The target is a Crinkler effector protein N-terminal domain-containing protein from Glomeromycetes fungi: MSVVISGTPIALFCLVRESKAPFKITLGRDNDVSDFKKIIKNEKPNDFAKIDIDNIKLWKLNEPVSSENIEELREITLQDNENVTLLIETNDIVDYWTEDQTPLKKSIHVIVELPGK

The starting design is a 92-residue minibinder: SNLLAADAAEEQLTKRKIRQAYAMLQKLQAELRAVQAALAGGKGDPEALKRRIKVIRKQIAITKRRIRYLQMKLAMIRMRMRMRMAHGHHHQ

A model of the two together, with the target as the first chain:
């Protein structure tokens, strides 16, 4: 089922943790993080076909990383790292990017963590 | 009217989100106290515990901003409903 976009639009570049190819997601600031996960699966159905979307974790990079420096993200520690923020499923996008915030262009904003071993 | 029914539904949803946000805040504050106690008691790796405290404090700040935003939204919804009832009453 398609997710209805709600609120002021925002475009976010996402990178799956072990991937080298970021992808763009557009959604609304009144959408919640659960909606964000569903939109990601709809955009990349083959990449997430065998994954329960509720088990994906989404991490905001508090300082976005330039798309030219993606390799800096290969070894990033997500747990207990003050440079990233876990997106809580029931929170809204506006809780992480306010109405007056425009995400830095040509940058990675979100790390997608697949359910681990 | 249909507009008032939509507003009432939005009001109830917003109230539910506020309750959920307060529950999350309580959970985060309890976790913060536990980690602070572990640090003070010399348990585990102190640098890791300090990092965890910073992460929890950020989530607390986000949750507090969410509560303030939802409370403002609830007040706006209630004001809009009052304005609509005044217009509806006037158009009897």
């Amino acid at each position: 089922m398609s997710v209805v976009i709600s609120g002021t639009p925002i475009a976010l570049f996402c990178l799956v943790r072990e991937s080298k190819a970021p992808f763009k997601i557009t959604l609304g600031r009144d959408n919640d993080v659960s909606d964000f996960k569903k939109i990601i699966k709809n955009e990349k159905p083959n990449d997430f076909a065998k994954i329960d979307i509720d088990n994906i974790k989404l991490w905001k990079l508090n300082e976005p990383v330039s798309s030219e420096n993606i390799e800096e993200l290969r070894e990033i520690t997500l747990q207990d790292n003050e440079n990233v923020t876990l997106l809580i499923e029931t929170n809204d996008i506006v809780d992480y990017w306010t109405e007056d915030q425009t995400p830095l262009k040509k940058s990675i904003h979100v790390i997608v963590e697949l359910p681990g071993k | 009217s249909n507009l008032l029914a939509a507003d009432a539904a939005e009001e109830q949803l917003t109230k539910r989100k506020i309750r959920q946000a307060y529950a999350m805040l309580q959970k985060l504050q309890a976790e913060l106290r536990a980690v602070q106690a572990a640090l003070a008691g010399g348990k585990g790796d102190p640098e890791a515990l300090k990092r965890r405290i910073k992460v929890i404090r950020k989530q607390i700040a986000i949750t507090k901003r969410r509560i303030r935003y939802l409370q403002m939204k609830l007040a706006m919804i209630r004001m809009r409903m009052r304005m609509r009832m005044a217009h509806g009453h006037h158009h009897q």

The site on the target runs from a loop bearing Asp80, Asn81 and Glu82, along a strand containing Thr85 and Leu86, through a second loop carrying Ile88, Thr90, Asn91 and Asp92, and into a short helix at Val94, Asp95 and Tyr96. Both ends are acidic. The binder lays its second helix along this stretch, with Met24 reaching in from the first. All structures and outcomes here are computed, and none has been checked by experiment.

## Round 1: R65M

The predicted effect of R65M is negative. The binder's Arg65, on the second helix, only grazes the target's Asp95, yet with methionine there the complex has no reliable pose. Such slight contact explains little, though a positive charge may be useful near this acidic patch.

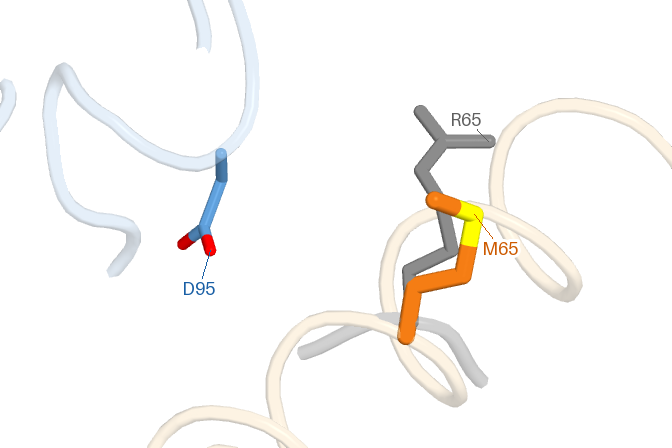
R65M beside the target's Asp95, with the old side chain gray, the new one orange and target residues blue. Here and below, any dashes link polar atoms that lie close in one sampled model; the text counts only contacts that most of the models share.

## Round 2: V55H

With V55H, the design is expected to be a weaker binder. Val55 of the binder rests against the target's loop residues Asp80 and Asn81, whereas the histidine variant cannot be placed with confidence. A larger, polar ring may fit poorly where a compact side chain sits.

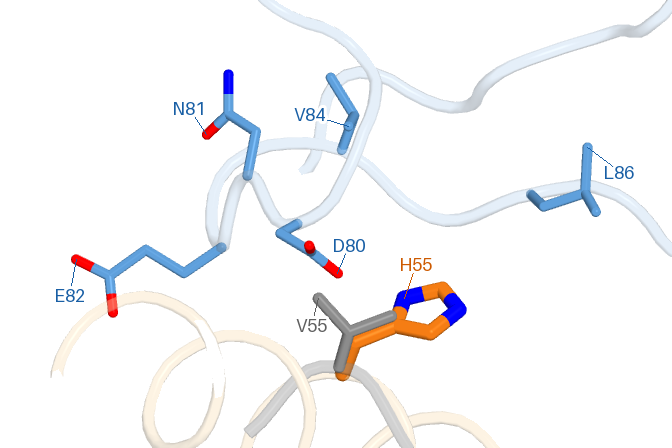
V55H among the target's Asp80, Asn81, Glu82, Val84 and Leu86.

## Round 3: Y69E

Y69E is expected to hurt. The binder's Tyr69, far along the second helix, brushes the target's Asp30 and Val94. Glutamate leaves the binding geometry uncertain, plausibly because it brings a negative charge toward a surface already rich in carboxylates.

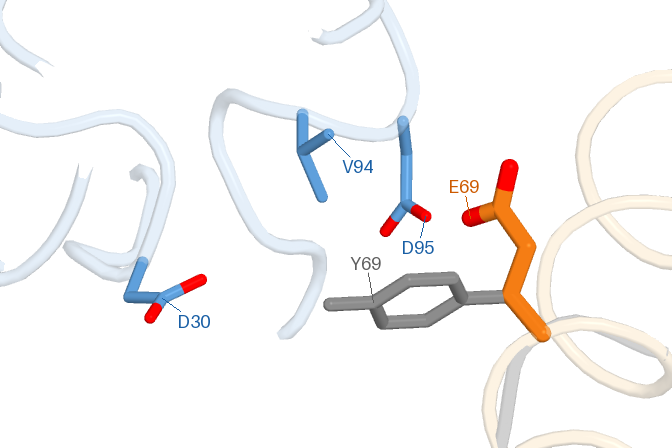
Y69E, overlaid on the earlier design's pose, near the target's Asp30, Val94 and Asp95.

## Round 4: Q59R

Predicted affinity is lower with Q59R. The binder's Gln59 hydrogen-bonds to the backbone of the target's Leu86 and leans on Ile88. No dependable pose emerges with arginine, which can also donate hydrogen bonds but may be too long to make this one.

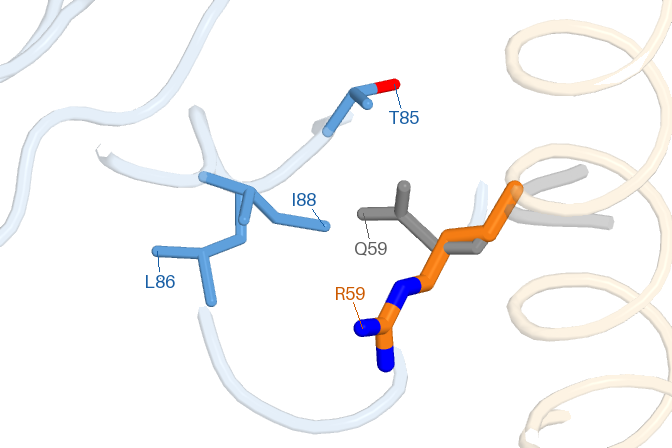
Q59R next to the target's Thr85, Leu86 and Ile88.

## Round 5: Q59E

Q59E brings a predicted loss. Glutamate keeps nearly the shape of the binder's Gln59 but trades its amide for a charged group that only accepts hydrogen bonds. The pose becomes doubtful, suggesting that shape alone cannot sustain the link to the target's Leu86.

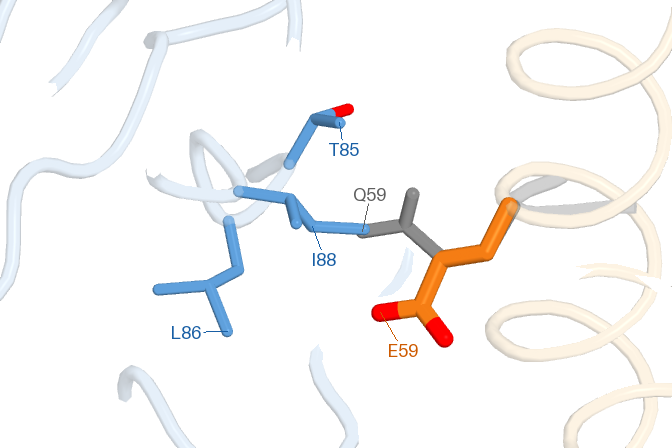
Q59E with the target's Thr85, Leu86 and Ile88.

## Round 6: M24L

The M24L swap is expected to weaken binding. Met24 of the binder makes a nonpolar contact with the target's Ile88. Leucine is also hydrophobic, but gives no trustworthy pose; its shorter, branched side chain may not meet Ile88 as flexible methionine does.

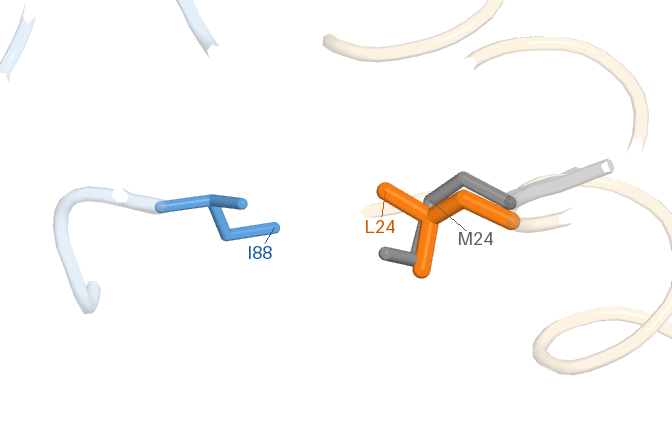
M24L opposite the target's Ile88.

## Round 7: Q59I

For Q59I, the predicted effect is negative. Isoleucine could in principle pack against the target's Ile88, but its side chain cannot hydrogen-bond to Leu86 as the binder's Gln59 does. The complex is left without a credible arrangement, so nonpolar contact seems an inadequate substitute.

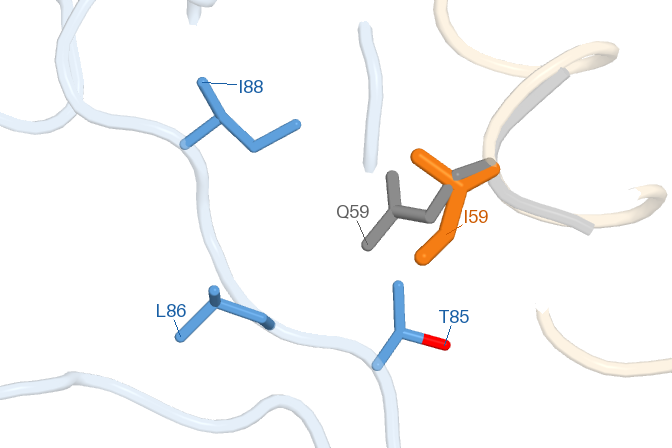
Q59I facing the target's Thr85, Leu86 and Ile88.

## Round 8: M24F

M24F lowers predicted affinity. Phenylalanine puts a rigid ring where the binder's Met24 touches the target's Ile88, and the resulting pose is unreliable. Taken with leucine, this suggests that the position depends on a slender, adaptable chain as well as on hydrophobicity.

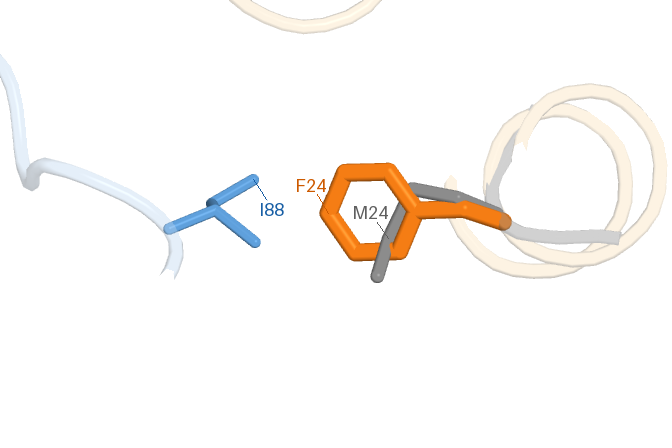
M24F, superimposed on the earlier design's pose, beside the target's Ile88.

## Round 9: R66S

The R66S variant is expected to be a weaker binder. In the baseline, the binder's Arg66 hydrogen-bonds to the target's Thr90 backbone and to Asn91, lies against Asn91 and Asp95, and forms salt bridges with Asp92 and Asp95. Serine has neither the reach nor the charge to maintain this network, which probably explains why no convincing pose remains.

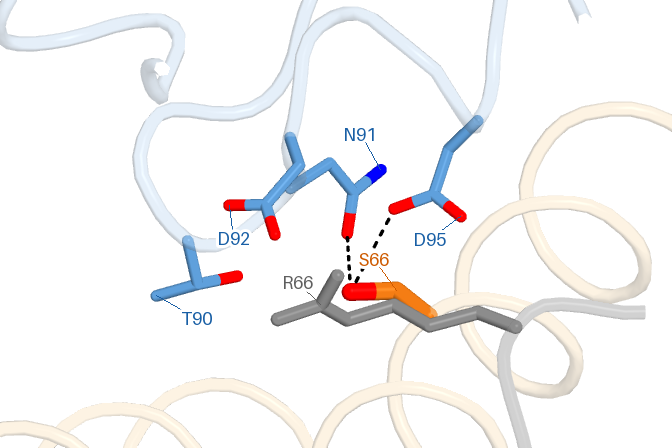
R66S amid the target's Thr90, Asn91, Asp92 and Asp95.

## Round 10: R51W

A predicted loss follows R51W. The binder's Arg51, early in the second helix, lies against the target's Asp80. With tryptophan the placement of the binder is uncertain, perhaps because a broad, stiff ring system is hard to accommodate beside this polar loop.

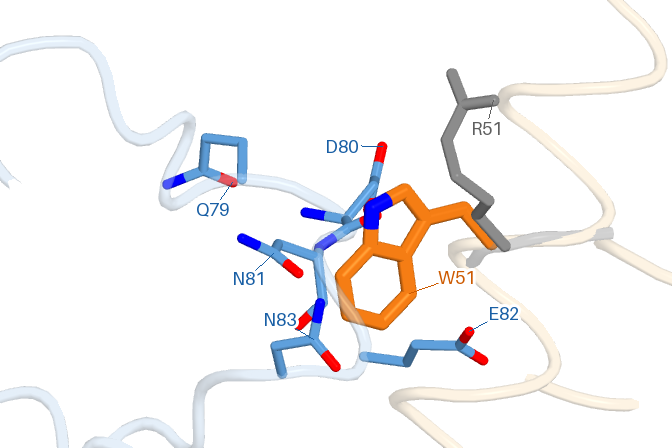
R51W, laid onto the earlier design's pose, along the target's Gln79 to Asn83.

## Round 11: I62H

I62H is expected to hurt binding. The binder's Ile62 packs against the aromatic side chain of the target's Tyr96, a nonpolar contact amid many polar ones. Histidine yields no secure pose, and its flat, polar ring likely covers the tyrosine less well.

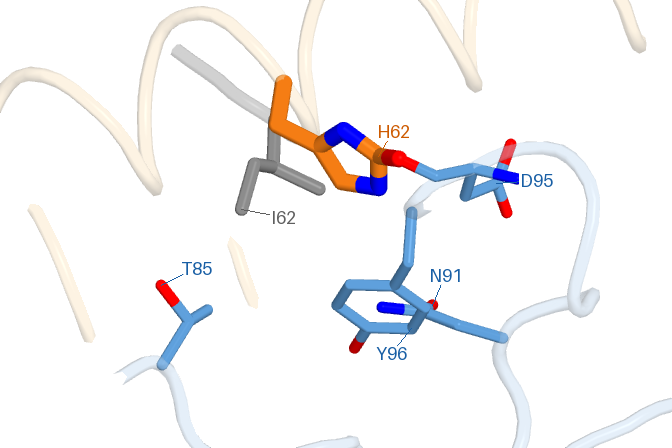
I62H near the target's Thr85, Asn91, Asp95 and Tyr96.

## Round 12: K58R

Predicted affinity falls with K58R. Lys58 of the binder rests on the target's Thr85 without forming a salt bridge. Arginine preserves the charge but leaves the pose in doubt, possibly because its bulkier tip is awkward against the strand.

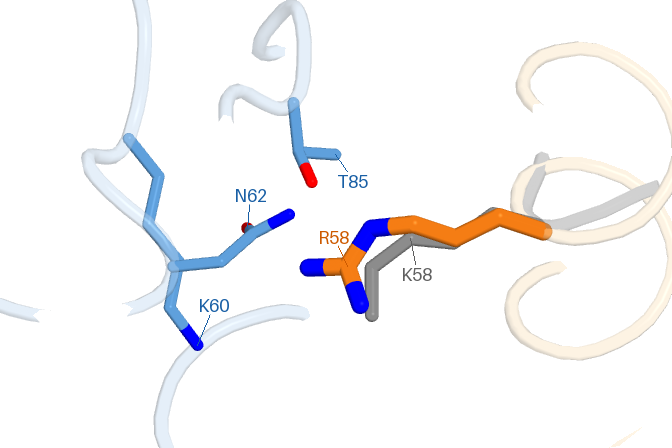
K58R, overlaid on the earlier design's pose, with the target's Lys60, Asn62 and Thr85.

## Round 13: Q59M

The predicted effect of Q59M is negative. Methionine is similar in length to the binder's Gln59 but lacks its amide, and again no reliable pose results. Arginine, glutamate, isoleucine and methionine all fall short here, which points to a need for a neutral amide at the right distance from the target's Leu86 backbone.

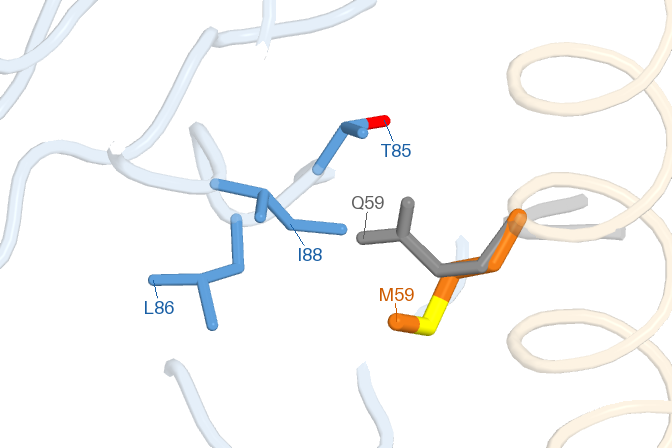
Q59M alongside the target's Thr85, Leu86 and Ile88.

## Round 14: Q26G

Q26G leaves predicted affinity about the same. Neither glutamine nor glycine at this position on the binder's first helix keeps any lasting contact with the target. Elsewhere, the binder's Arg52 picks up a salt bridge to the target's Asp80, with no evident benefit. The starting design remains the baseline.

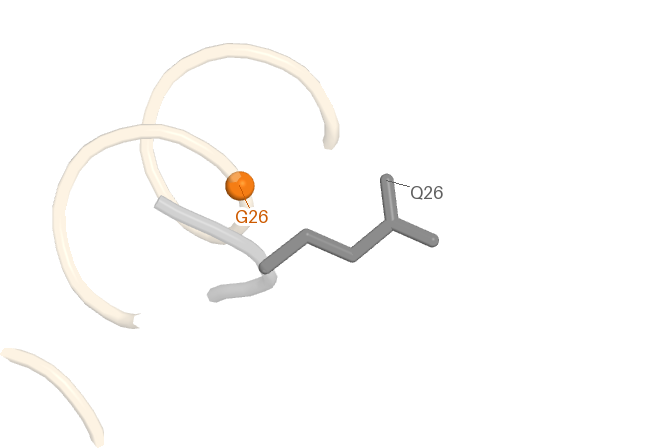
Q26G, with no target residue near enough to be drawn.

## Round 15: K58Q

K58Q produces a large predicted gain. Where the binder's Lys58 rested on the target's Thr85, Gln58 lies against Glu82 and hydrogen-bonds to its backbone. A shorter, neutral amide appears to suit this spot better than either lysine or arginine, perhaps because a backbone bond helps fix the helix against the loop.

The binder's Arg52 also gains a salt bridge to the target's Asp80, but that appeared with Q26G too and is unlikely to be the main cause. K58Q enters the baseline.

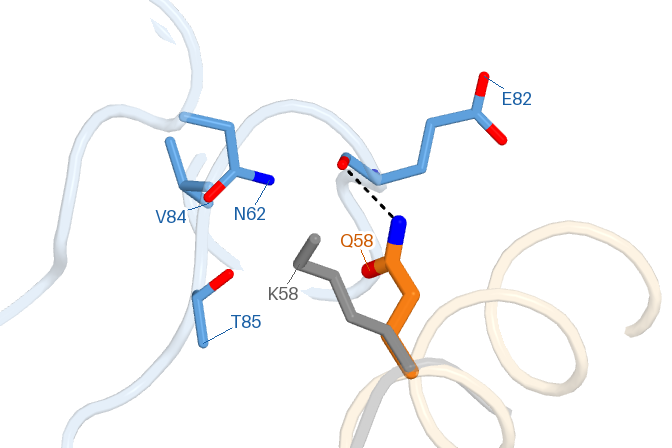
K58Q among the target's Asn62, Glu82, Val84 and Thr85.

## Round 16: Y69R

Added to the new baseline, Y69R is expected to make a stronger binder. The binder's Tyr69 now packs against the target's Val94; arginine keeps that contact and adds salt bridges to Asp92 and Asp95. Given the predicted loss with glutamate, charge complementarity is the likely explanation. The bridge from the binder's Arg52 to the target's Asp80 disappears, but the net predicted effect is positive and Y69R is carried forward.

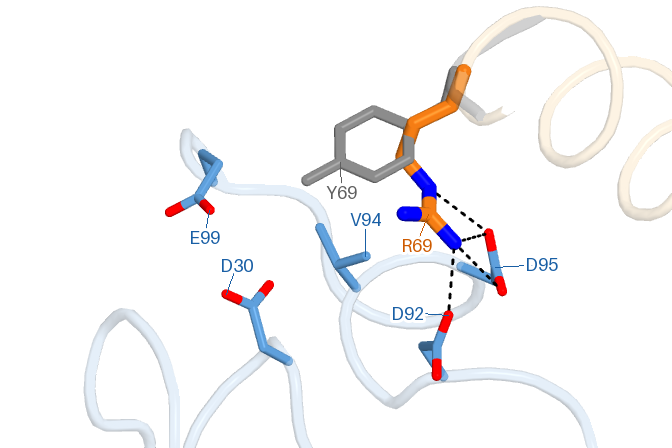
Y69R with the target's Asp30, Asp92, Val94, Asp95 and Glu99.

## Round 17: R51M

R51M makes no appreciable difference to predicted affinity. In this baseline the binder's Arg51 only skims the target's Asp80. Methionine settles against Asn81 and Glu82, while the binder's Lys54 loses its packing against Glu82, so the changes may cancel. The position seems to tolerate a flexible chain, charged or not, better than tryptophan, although that swap was made on an earlier baseline. Arg51 stays.

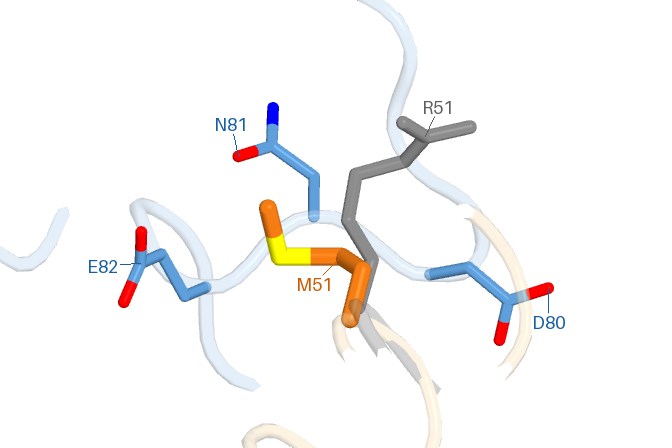
R51M beside the target's Asp80, Asn81 and Glu82.

## What the target wants

The best design is K58Q/Y69R, which has a confidently modelled interface and is expected to be a far stronger binder than the starting design: SNLLAADAAEEQLTKRKIRQAYAMLQKLQAELRAVQAALAGGKGDPEALKRRIKVIRQQIAITKRRIRRLQMKLAMIRMRMRMRMAHGHHHQ

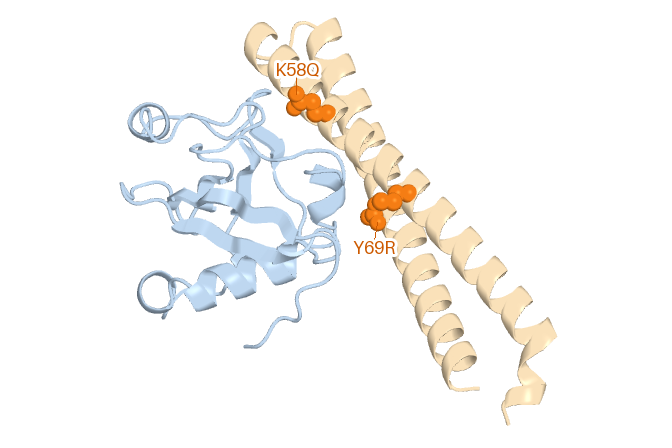
The final complex, with the target pale blue, the binder pale orange and the side chains changed by K58Q/Y69R as orange spheres.

The predictions favor long, positive side chains facing the target's Asp92 and Asp95. The binder's Arg66 and Arg69 each bridge both aspartates, and Arg65 hydrogen-bonds to the Asp95 backbone. Toward the middle of the site, the preference is for neutral amides that bind the target's main chain: Gln58 at Glu82 and Gln59 at Leu86.

Close packing completes the modelled interface, with the binder's flexible Met24 on the target's Ile88, aliphatic Ile62 on Tyr96 and compact Val55 on Asp80 and Asn81. The binder's Arg52 also touches the target's Asp80, and its Lys54 forms a salt bridge with Glu82, though neither was varied.

On the binder, the predictions argue against an acid at 69, giving up arginine at 65 or 66, a basic residue at 58, replacing Gln59, leucine at 24, and rings at 24, 51, 55 or 62. Although the site is acidic, they favor positive charge chiefly where it can reach the target's acidic residues, and well-fitted amides and nonpolar side chains in between.